Side-chain replacements in a minibinder against a Gfo/Idh/MocA family oxidoreductase

Our target was a bacterial oxidoreductase of the Gfo/Idh/MocA family, with this sequence: MSDKVRIAFVGCGGHASGALYPQFARIAEIDLVAVVDQIEEKRLVAQRTWGARRAYASVEEMLDKEKPEGVCISGPPQMHYEVGLQVLERGIPIFVEKPSAIDFQHAYDLAEAARKAGTFGMTAFMKRFATAYEKAKEITQREEFGPVSMVSVRYTHGAYPSIWGIEDRALVCLIGNQCHAFDLARYFGGDVTELYARLCDRGEGCFAFAVTLQFENGAVGLLNSNATDDPSWNIRETLNVSGLLCSVDVEDMIHVNYRPRERWAPELGPWREGLYALPHAVSFNLGGRWLGYEGELRHFAQCIRGEVENRSSLYDGAASLAIAEAIWESAKTGKPVRPKSHKPGQ

Our starting point was this 90-residue minibinder: SGLLRRLLEIMRTPDPEAEAQAYLKDLQDAMGLTADQLVRVVLGALENMAEHGELDKEVYEKVKARMKERGDTLENLVKVIVEVFLEAMQ

Here is the predicted structure of the unmutated complex.
Amino acid sequence: MSDKVRIAFVGCGGHASGALYPQFARIAEIDLVAVVDQIEEKRLVAQRTWGARRAYASVEEMLDKEKPEGVCISGPPQMHYEVGLQVLERGIPIFVEKPSAIDFQHAYDLAEAARKAGTFGMTAFMKRFATAYEKAKEITQREEFGPVSMVSVRYTHGAYPSIWGIEDRALVCLIGNQCHAFDLARYFGGDVTELYARLCDRGEGCFAFAVTLQFENGAVGLLNSNATDDPSWNIRETLNVSGLLCSVDVEDMIHVNYRPRERWAPELGPWREGLYALPHAVSFNLGGRWLGYEGELRHFAQCIRGEVENRSSLYDGAASLAIAEAIWESAKTGKPVRPKSHKPGQ
Amino acid sequence: SGLLRRLLEIMRTPDPEAEAQAYLKDLQDAMGLTADQLVRVVLGALENMAEHGELDKEVYEKVKARMKERGDTLENLVKVIVEVFLEAMQ
Repeated sequence: MSDKVRIAFVGCGGHASGALYPQFARIAEIDLVAVVDQIEEKRLVAQRTWGARRAYASVEEMLDKEKPEGVCISGPPQMHYEVGLQVLERGIPIFVEKPSAIDFQHAYDLAEAARKAGTFGMTAFMKRFATAYEKAKEITQREEFGPVSMVSVRYTHGAYPSIWGIEDRALVCLIGNQCHAFDLARYFGGDVTELYARLCDRGEGCFAFAVTLQFENGAVGLLNSNATDDPSWNIRETLNVSGLLCSVDVEDMIHVNYRPRERWAPELGPWREGLYALPHAVSFNLGGRWLGYEGELRHFAQCIRGEVENRSSLYDGAASLAIAEAIWESAKTGKPVRPKSHKPGQ
Repeated sequence: SGLLRRLLEIMRTPDPEAEAQAYLKDLQDAMGLTADQLVRVVLGALENMAEHGELDKEVYEKVKARMKERGDTLENLVKVIVEVFLEAMQ
């Protein structure tokens, strides 16, 4: 058996080309055996550019002929769901881009299909694998940090479009864009048991959600999910996690500022010098290690090999959509809402 | 996106072509890509932005059309992006 995991990739669109395919050159664990796209030009260009052994028009033909050990899927949410089910029925693990489906129920059904088939799947929350967020996570796990008390996430930008046939731009933003913020909140604070949301909608894709979160472990949270914060579509993202008399901040996936419980001299403290700052090149949208795209794909191969536990599951994908739906309901009703349960086997 | 923001900043400099060339070269080196691969990454990112409303679809289609006419080289990508983005900003 080769040391490489045989991976097929379904979808040759812009996101796959810009963010995912470039990572394979740096991942020695993966053999990219096939690409799939219904559009001939797209699959042939992807094959030539990224060195896939074969290109197929059909997922079914690819599965029959290649028998890959794992399948990556990137396209519209309905494609994630339909292709995901098709692959899982073969007992083959999947890596699916976010959102893993258009709504909670489809994402949950996808997760349950993996469990019932005796396999697994990832939802591509690449921020869990980003250098800055990994550093922040390591800090929050230190004994001296104590239990997490509060998680705040800002995920803001300019006006958001209507996509995937969903006319309400605020709704589709929760489903397809803000899901990263919801997943970050869960990654640092744990499962959300209740939330309350307010919406300001100025029209033309300009809106803002203000959300309070209750975590299962007693911590609380805040989300600033805002599509009217910038004249252009530049994402501003921040994370703040409070422990016991200490905190860690991540700013724009570049700066990690730790404020420990005991005061350090200003000239020695990491928060003044940005001691945990990443190389400035991260701000160029380089993809890969710093942004988490390389790490999430390597993790998929490692999970297939049985080397690590899955850190970004299909249930995490469902949980993020449960939060999106709860935010929408809370904003519409003016009442607190309990997100639907994403627990396996329910 | 970081790519779009940086490109728009570059268009406001005294020599956008020189700045775009330097930026894309730095990106190529940081990602460890061939020039052909970098061209596909940038075009893919612009396509994705256009599909999601982050970039005007007409701007993307002009970049795509001129690249098809001139050839998919990094030198052409630099020139085409600068030409099309500057035209769009008028």

All the structures and binding outcomes here were predicted by computation, and none was measured.

The first step made three replacements in the binder: leucine 33 to tyrosine in a loop, and glutamine 37 to arginine and arginine 40 to lysine in helix 3. Leu33 and Gln37 had rested against the target's Trp50, Gln37 had also hydrogen-bonded to its Thr49 backbone, and Arg40 had lain across its Val45 and Thr49. Predicted binding by this variant trailed far behind that of the starting design. It could not be placed reliably on the target, so there were no new contacts to read. Bulkier side chains may have spoiled the fit, but we could not blame any one replacement.

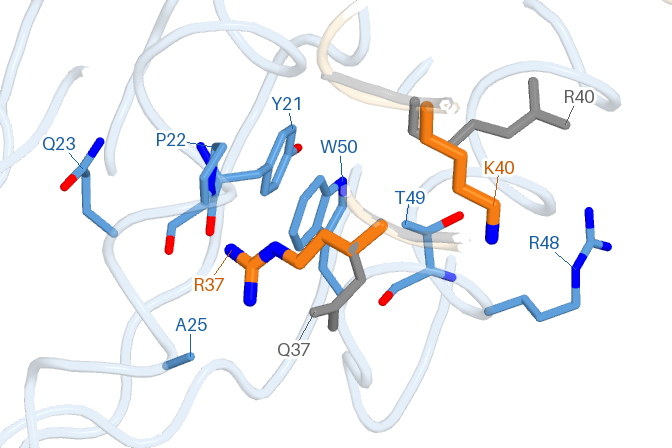
Arginine 40 to lysine and glutamine 37 to arginine, overlaid on the earlier pose near target Thr49 and Trp50, with old side chains gray, new ones orange and target residues blue. Only one of the repeated predictions is pictured each time, with dashes for its possible hydrogen bonds; some don't hold up in repeat predictions, and the text doesn't count them.

Step two changed alanine 30 to valine in helix 2, where the alanine had touched the target's Leu286. With valine, the computed affinity stayed about where it was. Val30 leaned on target Val282 instead, and binder Arg5 lost touch with target Asn234. Trading one hydrophobic neighbor for another probably gained little, and the starting design stayed.

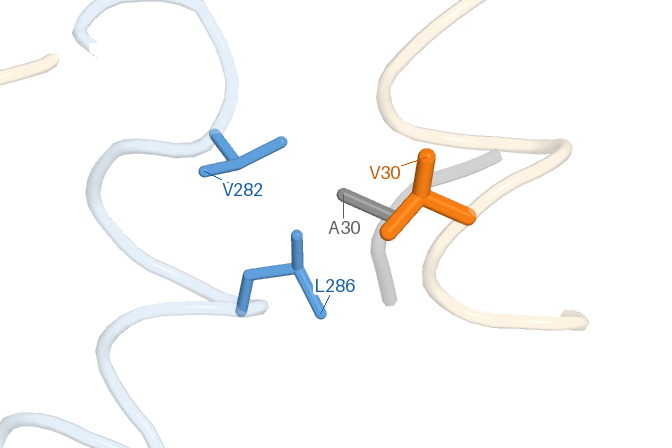
Alanine 30 to valine, beside target Val282 and Leu286.

Step three took us to helix 1 and changed arginine 5 to asparagine. The arginine had lain against the target's Asn234. Here, predicted binding was essentially unaffected. Asn5 hydrogen-bonded to that same residue, and binder His52 picked up target Trp233. The new bond may only have repaid the cost of displacing water, and the replacement was not kept.

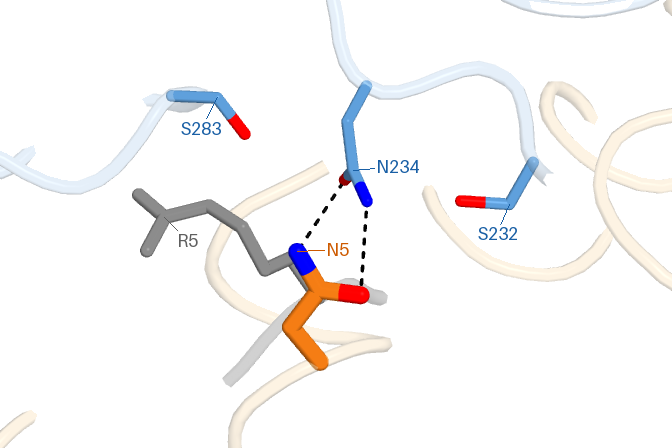
Arginine 5 to asparagine, with target Ser232, Asn234 and Ser283.

Step four changed arginine 40 to glutamine, at the helix 3 position lying over the target's Val45 and Thr49. According to the model, this probably enhanced recognition of the target, and by a large margin, making it the best design so far. Gln40 touched the same two residues, while binder Arg5 lost target Asn234, so the contacts did not explain the gain. Perhaps this uncharged patch preferred a shorter, neutral neighbor, since partly burying a charge is costly.

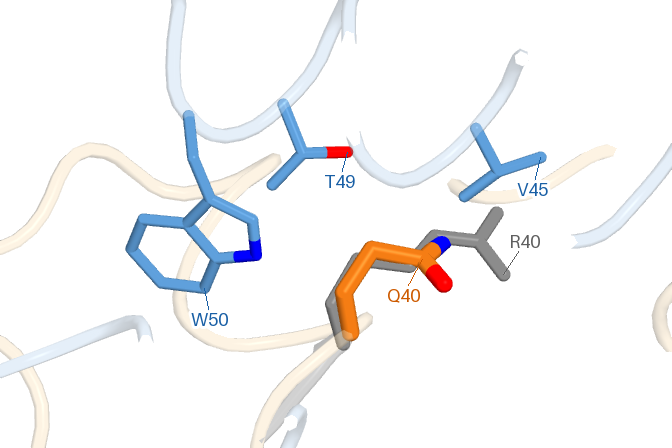
Arginine 40 to glutamine, with target Val45, Thr49 and Trp50.

With Gln40 in place, step five changed glutamate 51 to arginine, further along helix 3. The glutamate had only grazed the target's Ile163. The prediction left the best design so far as much the better binder. Arg51 merely brushed target Pro161 and Ile163, which hardly accounted for so large a drop. The reversal of charge was a plausible cause.

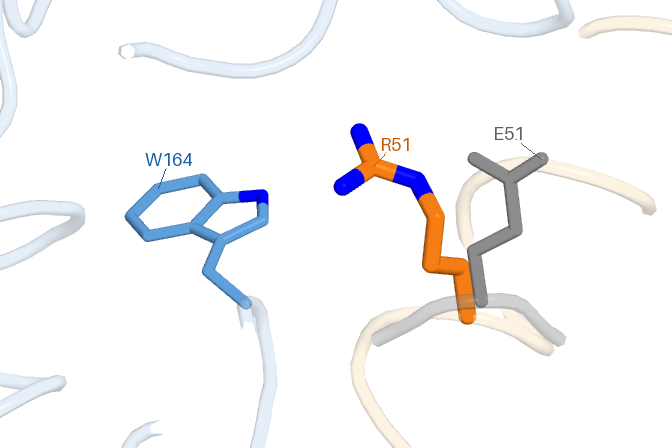
Glutamate 51 to arginine, near target Trp164.

Step six changed valine 41 to threonine, also in helix 3, where the valine had sat against the target's Gly18, Pro22 and Trp50. With threonine, the modelled complex seemed more tightly bound, and this became the best design so far. Thr41 kept target Gly18 and Pro22 and exchanged Trp50 for Leu286, while binder Leu33 also came away from Trp50. Threonine has nearly the shape of valine, with a hydroxyl in place of one methyl, so it may have preserved the fit while better suiting the polar backbone around the glycine.

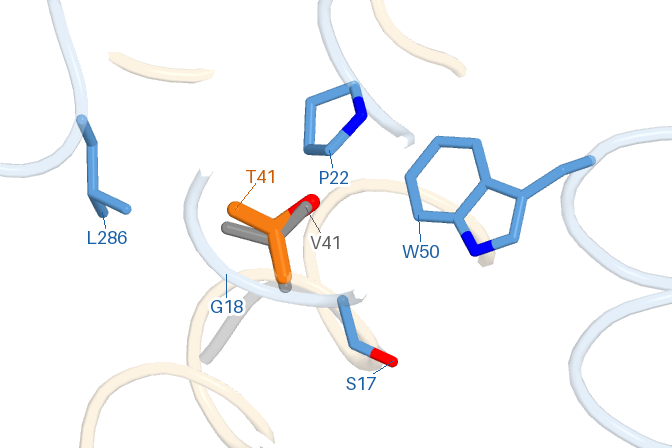
Valine 41 to threonine, among target Gly18, Pro22, Trp50 and Leu286.

Step seven changed lysine 64 to tyrosine in helix 4, where the lysine had made no lasting contact with the target. Predicted binding by this variant resembled that of the best design so far. Tyr64 did form a hydrogen bond to target Glu41, but competition from water may have left it worth little. The design kept its lysine at this step.

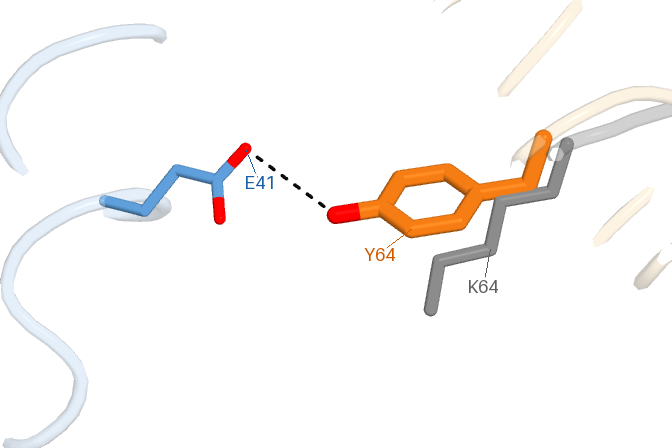
Lysine 64 to tyrosine, with target Glu41.

Step eight changed aspartate 26 to glutamate, at a helix 2 position with no regular partner on the target. With glutamate, the expected affinity held roughly level. The longer side chain carried the same charge and found no partner either, which probably explained the result, and it was set aside.

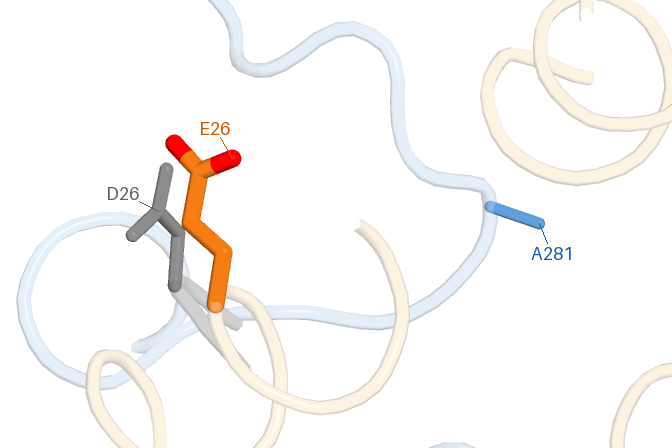
Aspartate 26 to glutamate, near target Ala281.

Step nine combined serine 1 to tyrosine, at the binder's tip, with glutamate 47 to tryptophan and histidine 52 to methionine in helix 3. Ser1 had skimmed the target around Trp233 and Phe284. Glu47 had rested on target Gly14 and formed a salt bridge with Lys42, and His52 had lightly touched target Tyr160, Pro161, Ile163 and Trp164. Predicted binding suffered badly, and none of the three was kept. Tyr1 made no stable contact, Trp47 kept Gly14 but lost the salt bridge, and Met52 settled against Tyr160 and Pro161. Binder Asn48 also lost target His15. The missing salt bridge was a reasonable suspect, although no variant tested it alone.

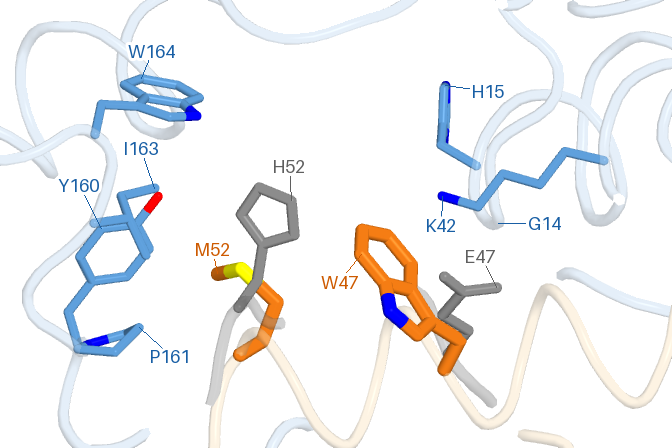
Histidine 52 to methionine and glutamate 47 to tryptophan, with target Gly14, Lys42, Tyr160 and Pro161.

Step ten changed valine 78 to alanine in helix 5, where the valine had not engaged the target. By the model's account, recognition of the target probably remained intact. Alanine made no contact either, so the position presumably lay too far away to matter much. The valine stayed.

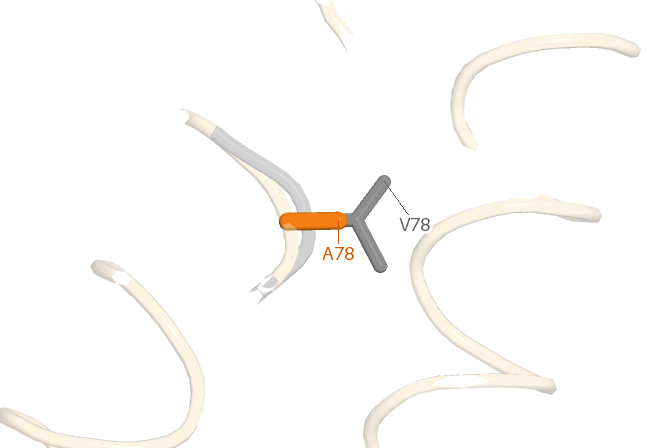
Valine 78 to alanine, with no target residue close enough to draw.

Step eleven brought together aspartate 26 to glutamate, histidine 52 to tyrosine and lysine 64 to tyrosine. Of the old residues, only His52 had reached the target, with its faint hold on Tyr160, Pro161, Ile163 and Trp164. This variant was predicted to outperform the best design so far, and all three replacements were carried forward. Glu26 now lay against target Val282, Tyr64 hydrogen-bonded to target Glu41, and Tyr52 nestled against target Tyr160, Ile163 and Trp164. Recall that the replacements at 26 and 64 had each done little alone. That pointed toward Tyr52, whose larger ring could cover more of this aromatic, hydrophobic patch, but it was never tried alone and the three may have cooperated.

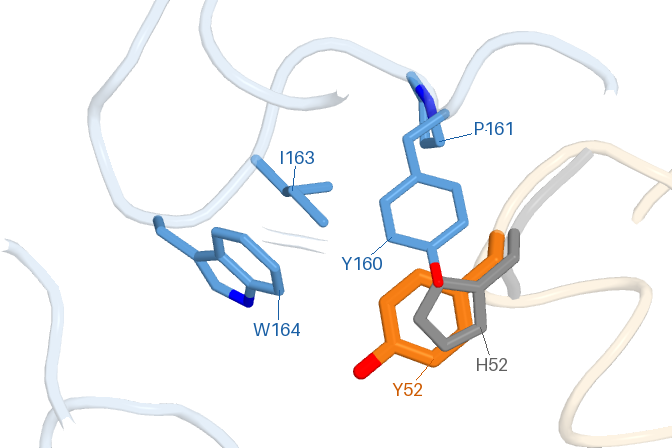
Histidine 52 to tyrosine, with target Tyr160, Pro161, Ile163 and Trp164.

Step twelve changed arginine 5 to glutamine and arginine 6 to tryptophan in helix 1, along with asparagine 48 to leucine in helix 3. By then Arg5 lay on target Trp233, Arg6 had no consistent partner, and Asn48 sat against target Gly14 and His15. The modelled complex seemed far more loosely bound, and the variant was dropped. Gln5 only grazed target Asn234, Trp6 found nothing to hold, and Leu48 kept just His15. Binder Ser1 gained a backbone hydrogen bond with target Trp233, while binder Tyr52 traded target Trp164 for Pro161 and Trp233. With so much shifting, the cause could not be assigned to one replacement.

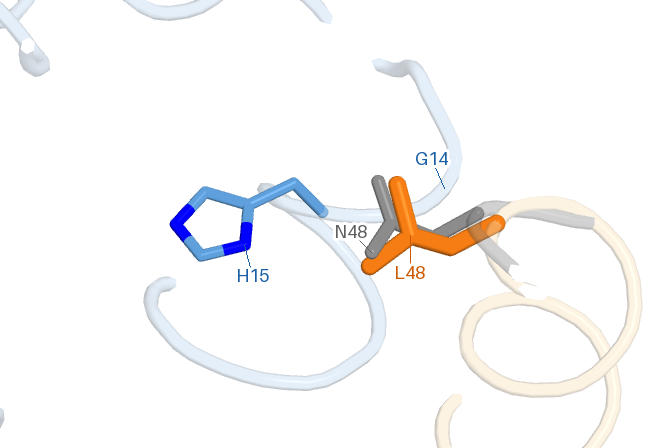
Asparagine 48 to leucine, beside target Gly14 and His15.

Step thirteen changed leucine 4 to glutamine in helix 1, where the leucine had just brushed the target's Ser232. Computed binding was much like that of the best design so far. Gln4 hydrogen-bonded to the backbone of target Pro231, perhaps another bond that water could supply equally well, and the leucine stayed.

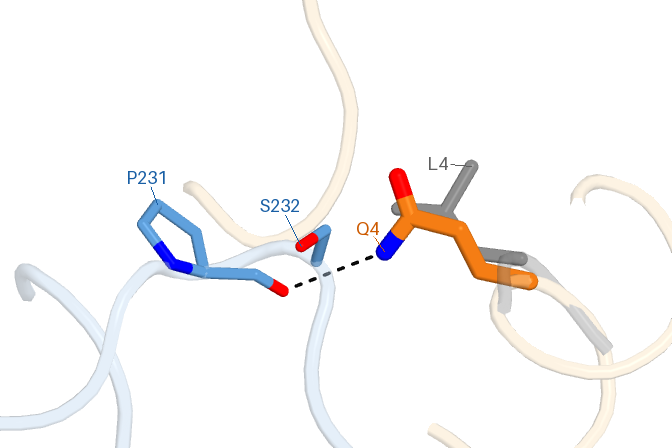
Leucine 4 to glutamine, with target Pro231 and Ser232.

Step fourteen made the replacement of asparagine 48 to leucine by itself, at the position facing the target's Gly14 and His15. With leucine, the predicted affinity fell, so the asparagine remained. Leu48 again held His15 and lost Gly14, suggesting that a compact polar amide suited this spot better than a branched hydrocarbon. The fall was smaller than in step twelve, so the helix 1 replacements had probably added to that loss.

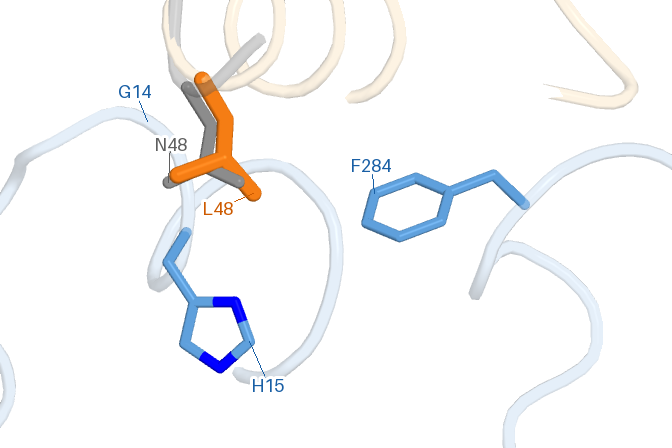
Asparagine 48 to leucine, with target Gly14, His15 and Phe284.

The best design overall was the one from step eleven, carrying Glu26, Gln40, Thr41, Tyr52 and Tyr64, and it was predicted to bind far better than the start. This was its sequence: SGLLRRLLEIMRTPDPEAEAQAYLKELQDAMGLTADQLVQTVLGALENMAEYGELDKEVYEKVYARMKERGDTLENLVKVIVEVFLEAMQ

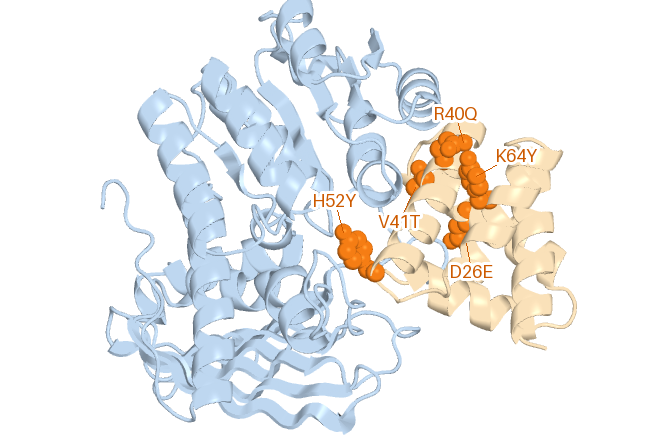
The whole final complex, with the target pale blue, the binder pale orange and the side chains that differ from the start as orange spheres.

So what did this target want from a binder? The predictions favored an interface carried by helix 3, with neutral glutamine at 40 over target Val45 and Thr49, and small, polar threonine at 41 against target Gly18 and Pro22. They favored asparagine at 48 beside target Gly14 and His15, and probably tyrosine at 52 against target Tyr160, Ile163 and Trp164, accompanied by binder Glu26 and Tyr64. Less directly, they supported keeping binder Glu47 for its salt bridge to target Lys42, and binder Leu33 and Gln37 against target Trp50.

They argued against arginine at binder position 51, leucine at 48, and the combinations that put bulkier residues at 33 and 37 or at 47. A lone new hydrogen bond from position 4, 5 or 64 left predicted binding about the same, whereas every predicted gain involved a replacement in helix 3.